# Reading a nanobody interface with a DUF3343 protein

The target is a DUF3343 domain-containing protein from Falseniella ignava, and the sequence used may be just one domain of it.

Target sequence: MRLNVYVSFEDLYEAIEYDKIAKERGLSGKLVSVPREISSGCGYAWRTRRHSVSQLHQMMEDIKFSAIHDLS

The binder is a 125-residue nanobody, numbered sequentially along its chain and not by an antibody scheme.

Starting design: QVQLVESGGGLVQAGGSLRLACIASGRTFSNHASAWFRQAPGKEREFVAAISWDGSSTYYGESVKGRFTISRDNAKNTVYLQMNRLKPEDTAVYFCAASNALIIKTSRESRYDFWGQGTQVTVSS

Predicted starting complex, target first:
């Protein structure tokens, strides 16, 4: 089914780096305005409709982020 | 609304051990990252340890790494903090916290949505 998973960040530099590395690693997602349900220090979050929290944990744990949210 | 209740605090001699437990009511822990924070008198609240919703990831403050272990038992809706080789500087009120996020990688307390009232741990020399 369609997922709705968000990664939140402390600042824009983290968000940009996360998006860059995710693309390099073949992940499907993009930066979007952070949804109101997510408390964040940065106005952008990285959203995927194709990757589970567990998959992101496995593939992106070495990359800086603040939190991962499942709004599916 | 979720309520978090800590237990297991008390008075212990330096070098001793205590195990704290945090039990959620009104909601299950299994969809939440959780953490322990502590606050000594006159100091700011300090990050101690965090654990992902499924227990697969744990993170520790530098001052407790190697001595404290965070764990969870989602069947019992409980998060634990095992504290070994306790030192007088570990004396503090210990707070359990939980987040609507599944993974929290930051030590910032502002990322946690639910908080317990705290349990006192006193380590005598």
């Amino acid at each position: 089914m369609r997922l709705n998973v968000y990664v939140s960040f402390e600042d824009l530099y983290e968000a940009i780096e996360y998006d860059k590395i995710a693309k390099e690693r073949g992940l499907s997602g993009k930066l979007v305005s952070v949804p109101r349900e997510i408390s964040s220090g940065c106005g952008y979050a990285w959203r995927t409709r194709r990757h589970s929290v567990s998959q992101l944990h496995q593939m992106m744990e070495d990359i800086k982020f603040s939190a991962i949210h499942d709004l599916s | 609304q979720v309520q978090l209740v800590e237990s297991g605090g008390g008075l212990v001699q330096a070098g001793g051990s205590l195990r704290l437990a945090c039990i959620a009511s009104g909601r299950t822990f299994s969809n939440h990252a959780s953490a322990w924070f502590r606050q000594a008198p006159g100091k700011e609240r300090e990050f101690v340890a965090a654990i992902s919703w499924d227990g697969s990831s744990t993170y520790y403050g530098e001052s407790v790494k190697g001595r404290f272990t965070i764990s969870r038992d989602n069947a019992k809706n409980t998060v634990y903090l095992q504290m070994n080789r306790l030192k007088p500087e570990d004396t503090a009120v210990y707070f359990c916290a939980a987040s609507n996020a599944l993974i929290i990688k930051t030590s910032r307390e502002s990322r946690y949505d639910f908080w317990g009232q705290g349990t006192q741990v006193t380590v005598s020399s």

The target's site includes a helix carrying Val53 and His57, a strand from Ser66 to Asp70, and loop residues such as Glu10, Ser40, Glu61 and Phe65. The binder's CDR3 pairs with the strand, while CDR2 sits against the helix.

All structures here, and all gains, losses and neutral effects, are computed rather than measured. Each mutant is built from and compared with the baseline, the best design so far.

## 1. S52N+T106S

This pair is predicted to strengthen binding and becomes the baseline. In CDR2, Asn52 grazes the target's His57, whereas Ser52 has no steady contact. In CDR3, Ser106 keeps threonine's hydrogen bond to the target's Glu10 and trades packing on Ser66 for a backbone hydrogen bond with it.

The binder's Ser110 and Arg111 also reach the target's Ser39, while Arg108 stops packing on Glu10 and Arg111 loses its bond to Ser66. Neither mutation can be credited alone.

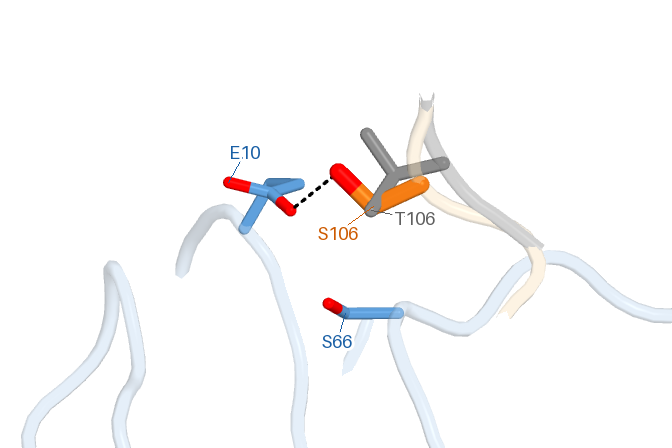
T106S beside the target's Glu10 and Ser66, with the old side chain gray, the new one orange and target residues blue. The close-ups each come from a single predicted structure, whose polar contacts are dashed; the description keeps to bonds found in a majority of the models.

## 2. I103D

I103D is predicted to be strongly deleterious. The binder's Ile103, in CDR3, packs against the target's Val53, His57, Phe65 and Ile68, and hydrogen-bonds backbone to backbone with Ile68. With aspartate, the complex cannot be modelled reliably. Burying a charge in this largely hydrophobic pocket is probably too costly.

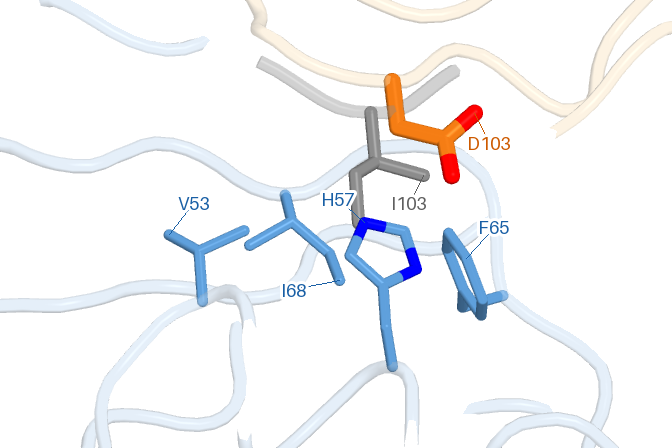
I103D with the target's Val53, His57, Phe65 and Ile68.

## 3. W53D

This mutant is expected to be a much weaker binder. The binder's Trp53, in CDR2, rests on the target's Val53, whereas aspartate finds no lasting partner. The binder's Arg108 and Arg111 recover the contacts lost in mutant 1, but these apparently cannot make up for the ring's nonpolar cover.

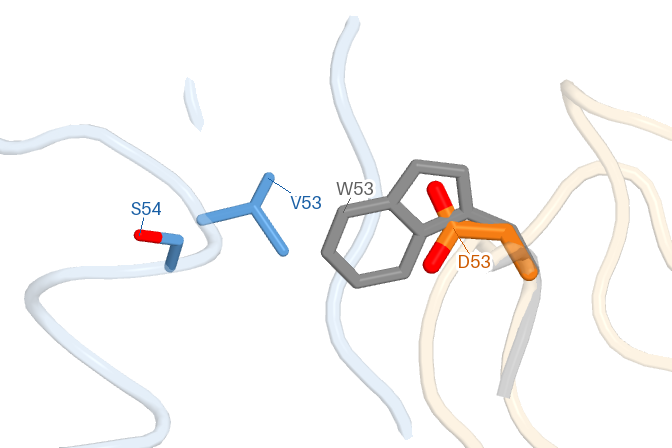
W53D near the target's Val53 and Ser54.

## 4. I104V

I104V is predicted to be beneficial and joins the baseline. Ile104, in CDR3, packs on the target's Ala67, while the shorter valine only brushes Ala67 and Ser66. The binder's Arg111 regains its hydrogen bond to Ser66. Valine suits an extended backbone and may let the loop settle better, but the contacts do not clearly explain the gain.

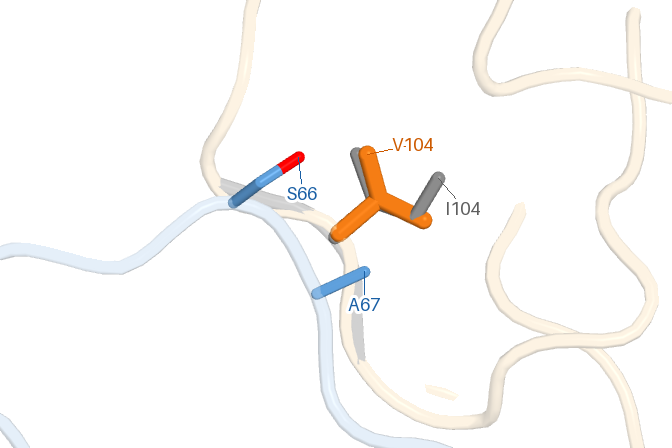
I104V beside the target's Ser66 and Ala67.

## 5. I103Y

I103Y is predicted to weaken binding sharply. Tyrosine keeps the backbone pairing and the packing on the target's His57, Phe65 and Ile68, and adds packing and a hydrogen bond with Glu61. However, it loses Val53. Hydrogen bonds from the binder's Ser56 to His57 and Tyr59 to Glu61 also disappear, suggesting that the ring fits poorly and disturbs CDR2.

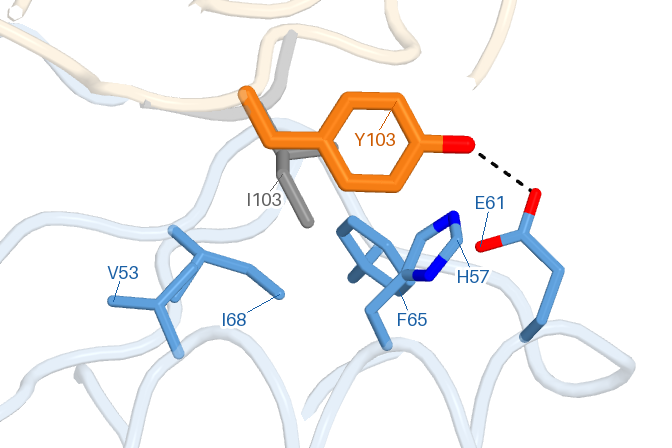
I103Y with the target's Val53, His57, Glu61, Phe65 and Ile68.

## 6. I103Q

A large loss of binding is predicted for I103Q. Glutamine hydrogen-bonds to the target's His57 and retains the Phe65 contact and backbone pairing, but no longer packs on Val53, His57 or Ile68. The binder's Ser56 loses its bond to His57. A polar contact seems a poor substitute for filling this pocket.

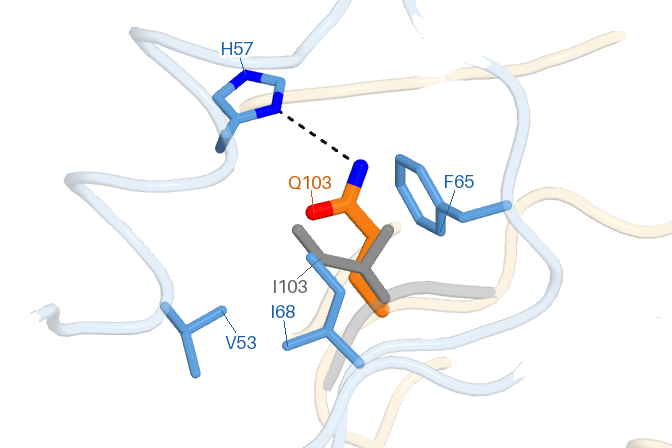
I103Q with the target's Val53, His57, Phe65 and Ile68.

## 7. S57K

S57K is predicted to be deleterious. The binder's Ser57, in CDR2, hydrogen-bonds to the target's His57, whereas lysine just lies against it. No salt bridge forms with the target's nearby Glu61, so the long, charged chain may bring bulk without a compensating interaction.

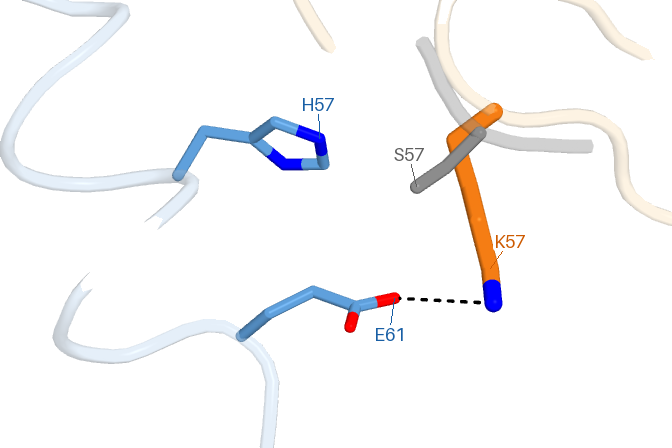
S57K near the target's His57 and Glu61.

## 8. A101Y+K105F

This double mutant in CDR3 is expected to be a far weaker binder. In the baseline, Ala101 touches the target's His69. Lys105 hydrogen-bonds to the backbone of the target's Glu61 and Ile63, packs on Phe65 and pairs its own backbone with Ser66.

The mutant yields no trustworthy binding pose. Tyrosine may crowd His69, and phenylalanine cannot donate lysine's side-chain hydrogen bonds, but the two effects cannot be separated.

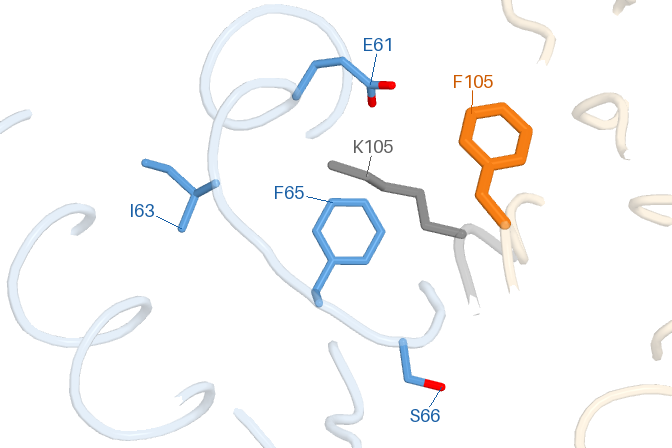
K105F, with the mutant laid onto the baseline pose, near the target's Glu61, Ile63, Phe65 and Ser66.

## 9. S57F

S57F is predicted to weaken binding greatly. Phenylalanine replaces serine's hydrogen bond to the target's His57 with packing, and the binder's Ser56 and Tyr59 lose their bonds to His57 and Glu61. The binder's Arg111 gains bonds to the backbone of the target's Phe9 and Ser39. As with lysine, bulk here seems to cost more than packing returns.

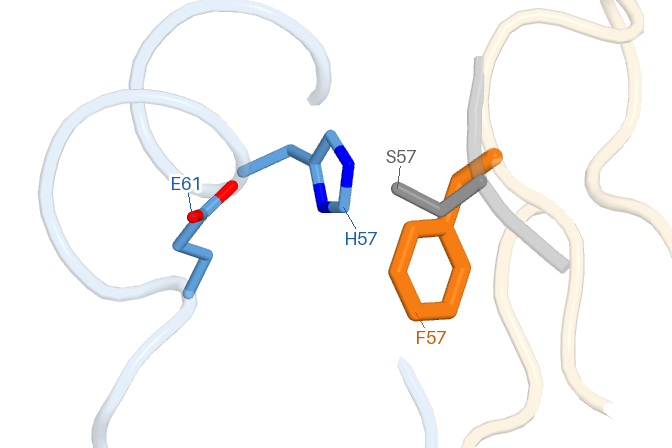
S57F near the target's His57 and Glu61.

## 10. R108K

R108K is predicted to be neutral, so the baseline stands. Lysine preserves this CDR3 residue's salt bridge with the target's Glu10 and adds some packing against it. Either positive side chain appears to serve.

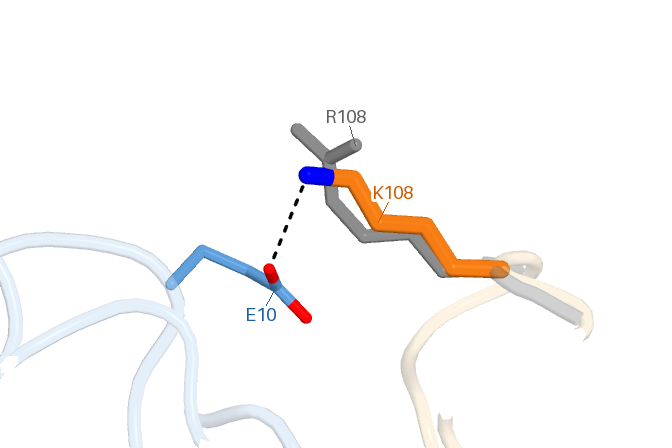
R108K beside the target's Glu10.

## 11. L102Q

L102Q is expected to leave binding about the same and is not kept. Like leucine, glutamine at this CDR3 position packs on the target's Val53 and pairs through its backbone with Ile68. It adds a hydrogen bond to the backbone of Asp70. The position seems open enough to accept an uncharged polar group.

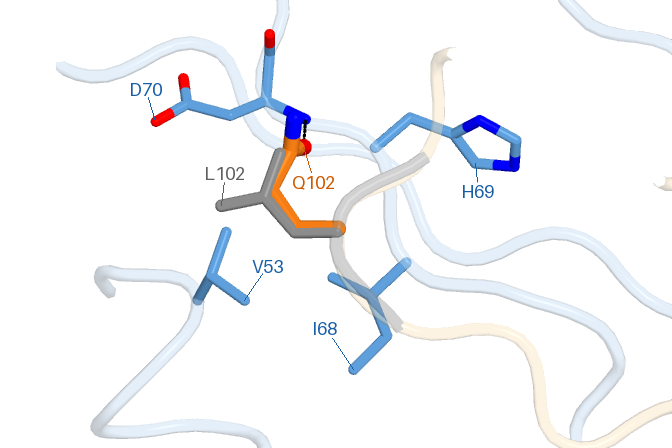
L102Q with the target's Val53, Ile68, His69 and Asp70.

## 12. S57G

The predicted effect of S57G is neutral, and serine stays. Glycine gives up the hydrogen bond and hardly contacts the target's His57, while the binder's Ser56 now bonds to His57 through its backbone. Serine's hydroxyl thus looks dispensable, which points to size as the likelier problem with lysine and phenylalanine.

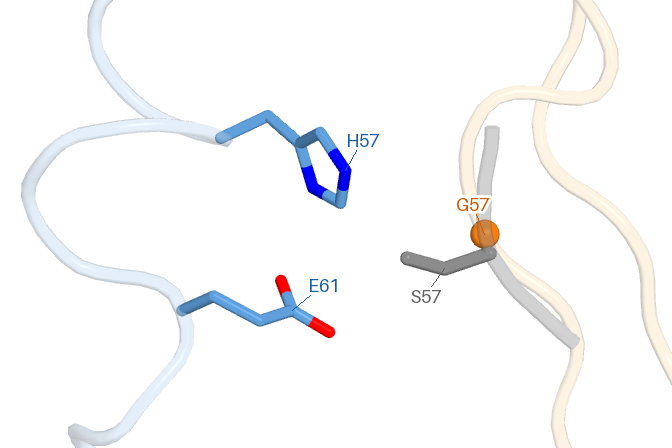
S57G near the target's His57 and Glu61.

## 13. S57T+I103F

This pair is predicted to be highly deleterious. The binder's Thr57 keeps the hydrogen bond to the target's His57 and adds packing. Phe103 retains the backbone pairing and contacts with His57, Phe65 and Ile68, but misses Val53. The binder's Ser56 and Tyr59 lose their hydrogen bonds. The resemblance to I103Y casts suspicion on the ring, though threonine may contribute.

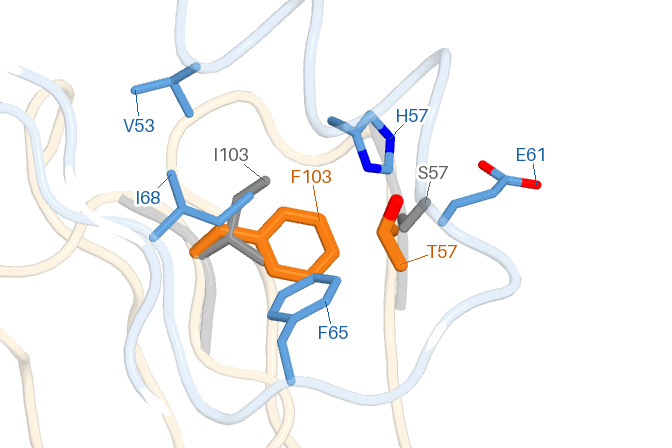
S57T+I103F with the target's Val53, His57, Glu61, Phe65 and Ile68.

## 14. L102E

L102E is expected to be a weaker binder. Glutamate keeps leucine's contacts with the target's Val53 and Ile68 and, like glutamine, bonds to the backbone of Asp70. It also packs against Asp70, bringing negative charges together. Since the similarly shaped glutamine is tolerated, repulsion is the likely cause.

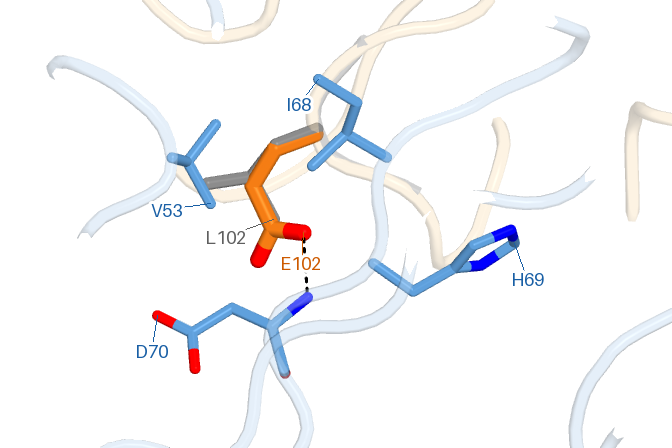
L102E with the target's Val53, Ile68, His69 and Asp70.

## 15. I103L

I103L is predicted to weaken binding substantially. Leucine maintains the backbone pairing and touches the target's His57 and Phe65, but loses side-chain packing on Val53 and Ile68. The binder's Val104 now packs on Ala67, while Ser56 loses its bond to His57. Leucine is an isomer of isoleucine, so the pocket appears to select for shape as well as hydrophobicity.

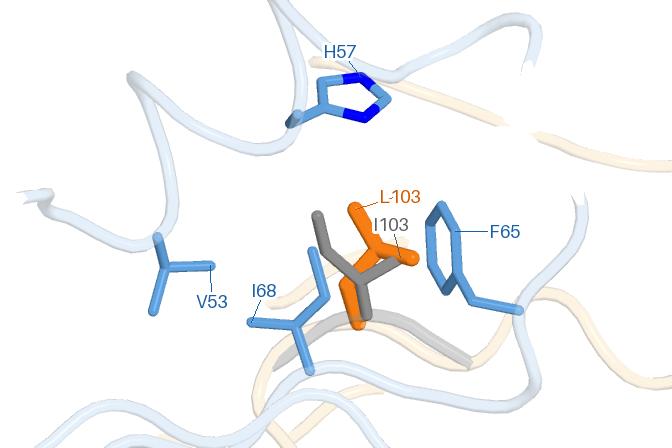
I103L with the target's Val53, His57, Phe65 and Ile68.

## 16. R111G

R111G is predicted to be neutral and is not carried forward. Arg111, in CDR3, forms a salt bridge with the target's Glu10, hydrogen-bonds to Ser39 and Ser66, and packs on Ser39 and Ser40. Glycine holds none of these contacts, and the binder's Tyr59 loses its bond to Glu61. The contacts do not explain this tolerance, although exposed polar interactions often gain little over contact with water.

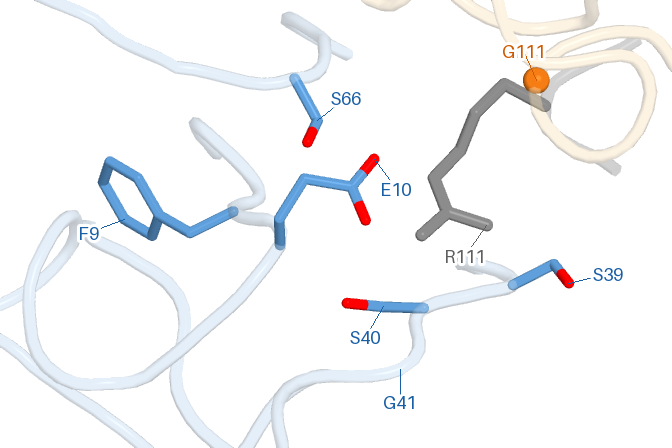
R111G near the target's Phe9, Glu10, Ser39, Ser40, Gly41 and Ser66.

## 17. R111L

Little change in binding is predicted for R111L, and the baseline stays. Leucine loses arginine's salt bridge and hydrogen bonds and only skims the target's Ser39 and Ser66. The binder's Tyr59 again lets go of Glu61. Together with glycine, this suggests that neither Arg111 nor that tyrosine bond is essential.

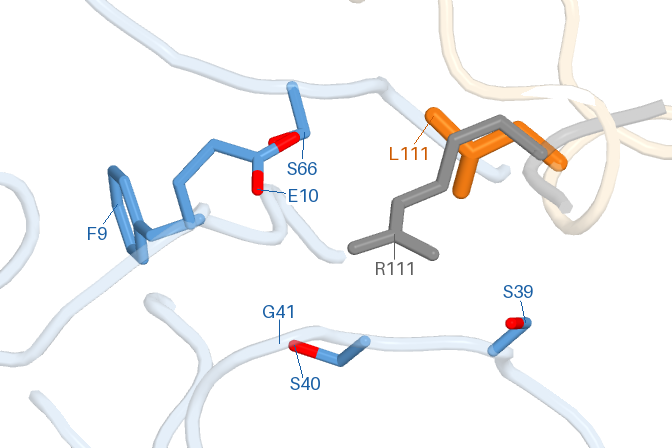
R111L near the target's Phe9, Glu10, Ser39, Ser40, Gly41 and Ser66.

## What the predictions favor

The best design is mutant 4, carrying S52N+I104V+T106S. It is expected to be a much stronger binder than the starting design, and its interface is modelled with confidence.

Final design: QVQLVESGGGLVQAGGSLRLACIASGRTFSNHASAWFRQAPGKEREFVAAINWDGSSTYYGESVKGRFTISRDNAKNTVYLQMNRLKPEDTAVYFCAASNALIVKSSRESRYDFWGQGTQVTVSS

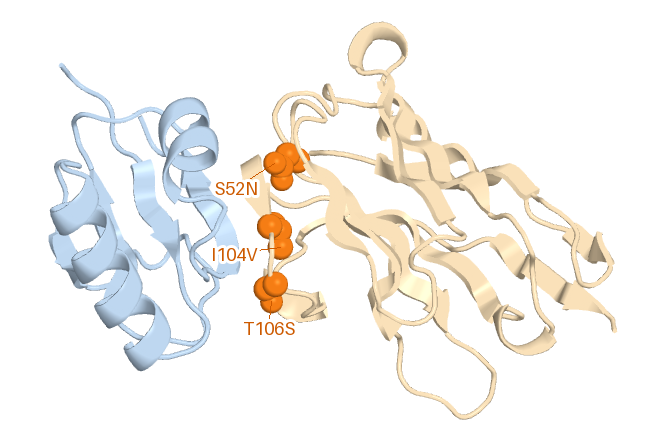
The final complex, with the target pale blue, the binder pale orange and side chains that differ from the start as orange spheres.

The predictions favor a CDR3 that pairs its backbone with the target's Ser66 and Ile68 and seats Ile103 among Val53, His57, Phe65 and Ile68. Every replacement tried there, even leucine, comes with a large predicted loss. The binder's Trp53 appears to supply important nonpolar cover for the target's Val53.

Around this core, the predictions favor the binder's Val104 and the combination of Asn52 with Ser106. Position 57 suits a small residue, serine or glycine, and position 102 accepts leucine or glutamine. Ala101 and Lys105 are best retained, though they are only tested together. Position 108 takes arginine or lysine opposite the target's Glu10, while position 111 is permissive despite arginine's contacts.

The changes to avoid in the binder are any departure from isoleucine at 103, aspartate at 53, bulk at 57, aromatic rings at 101 and 105 together, and a negative charge at 102 beside the target's Asp70.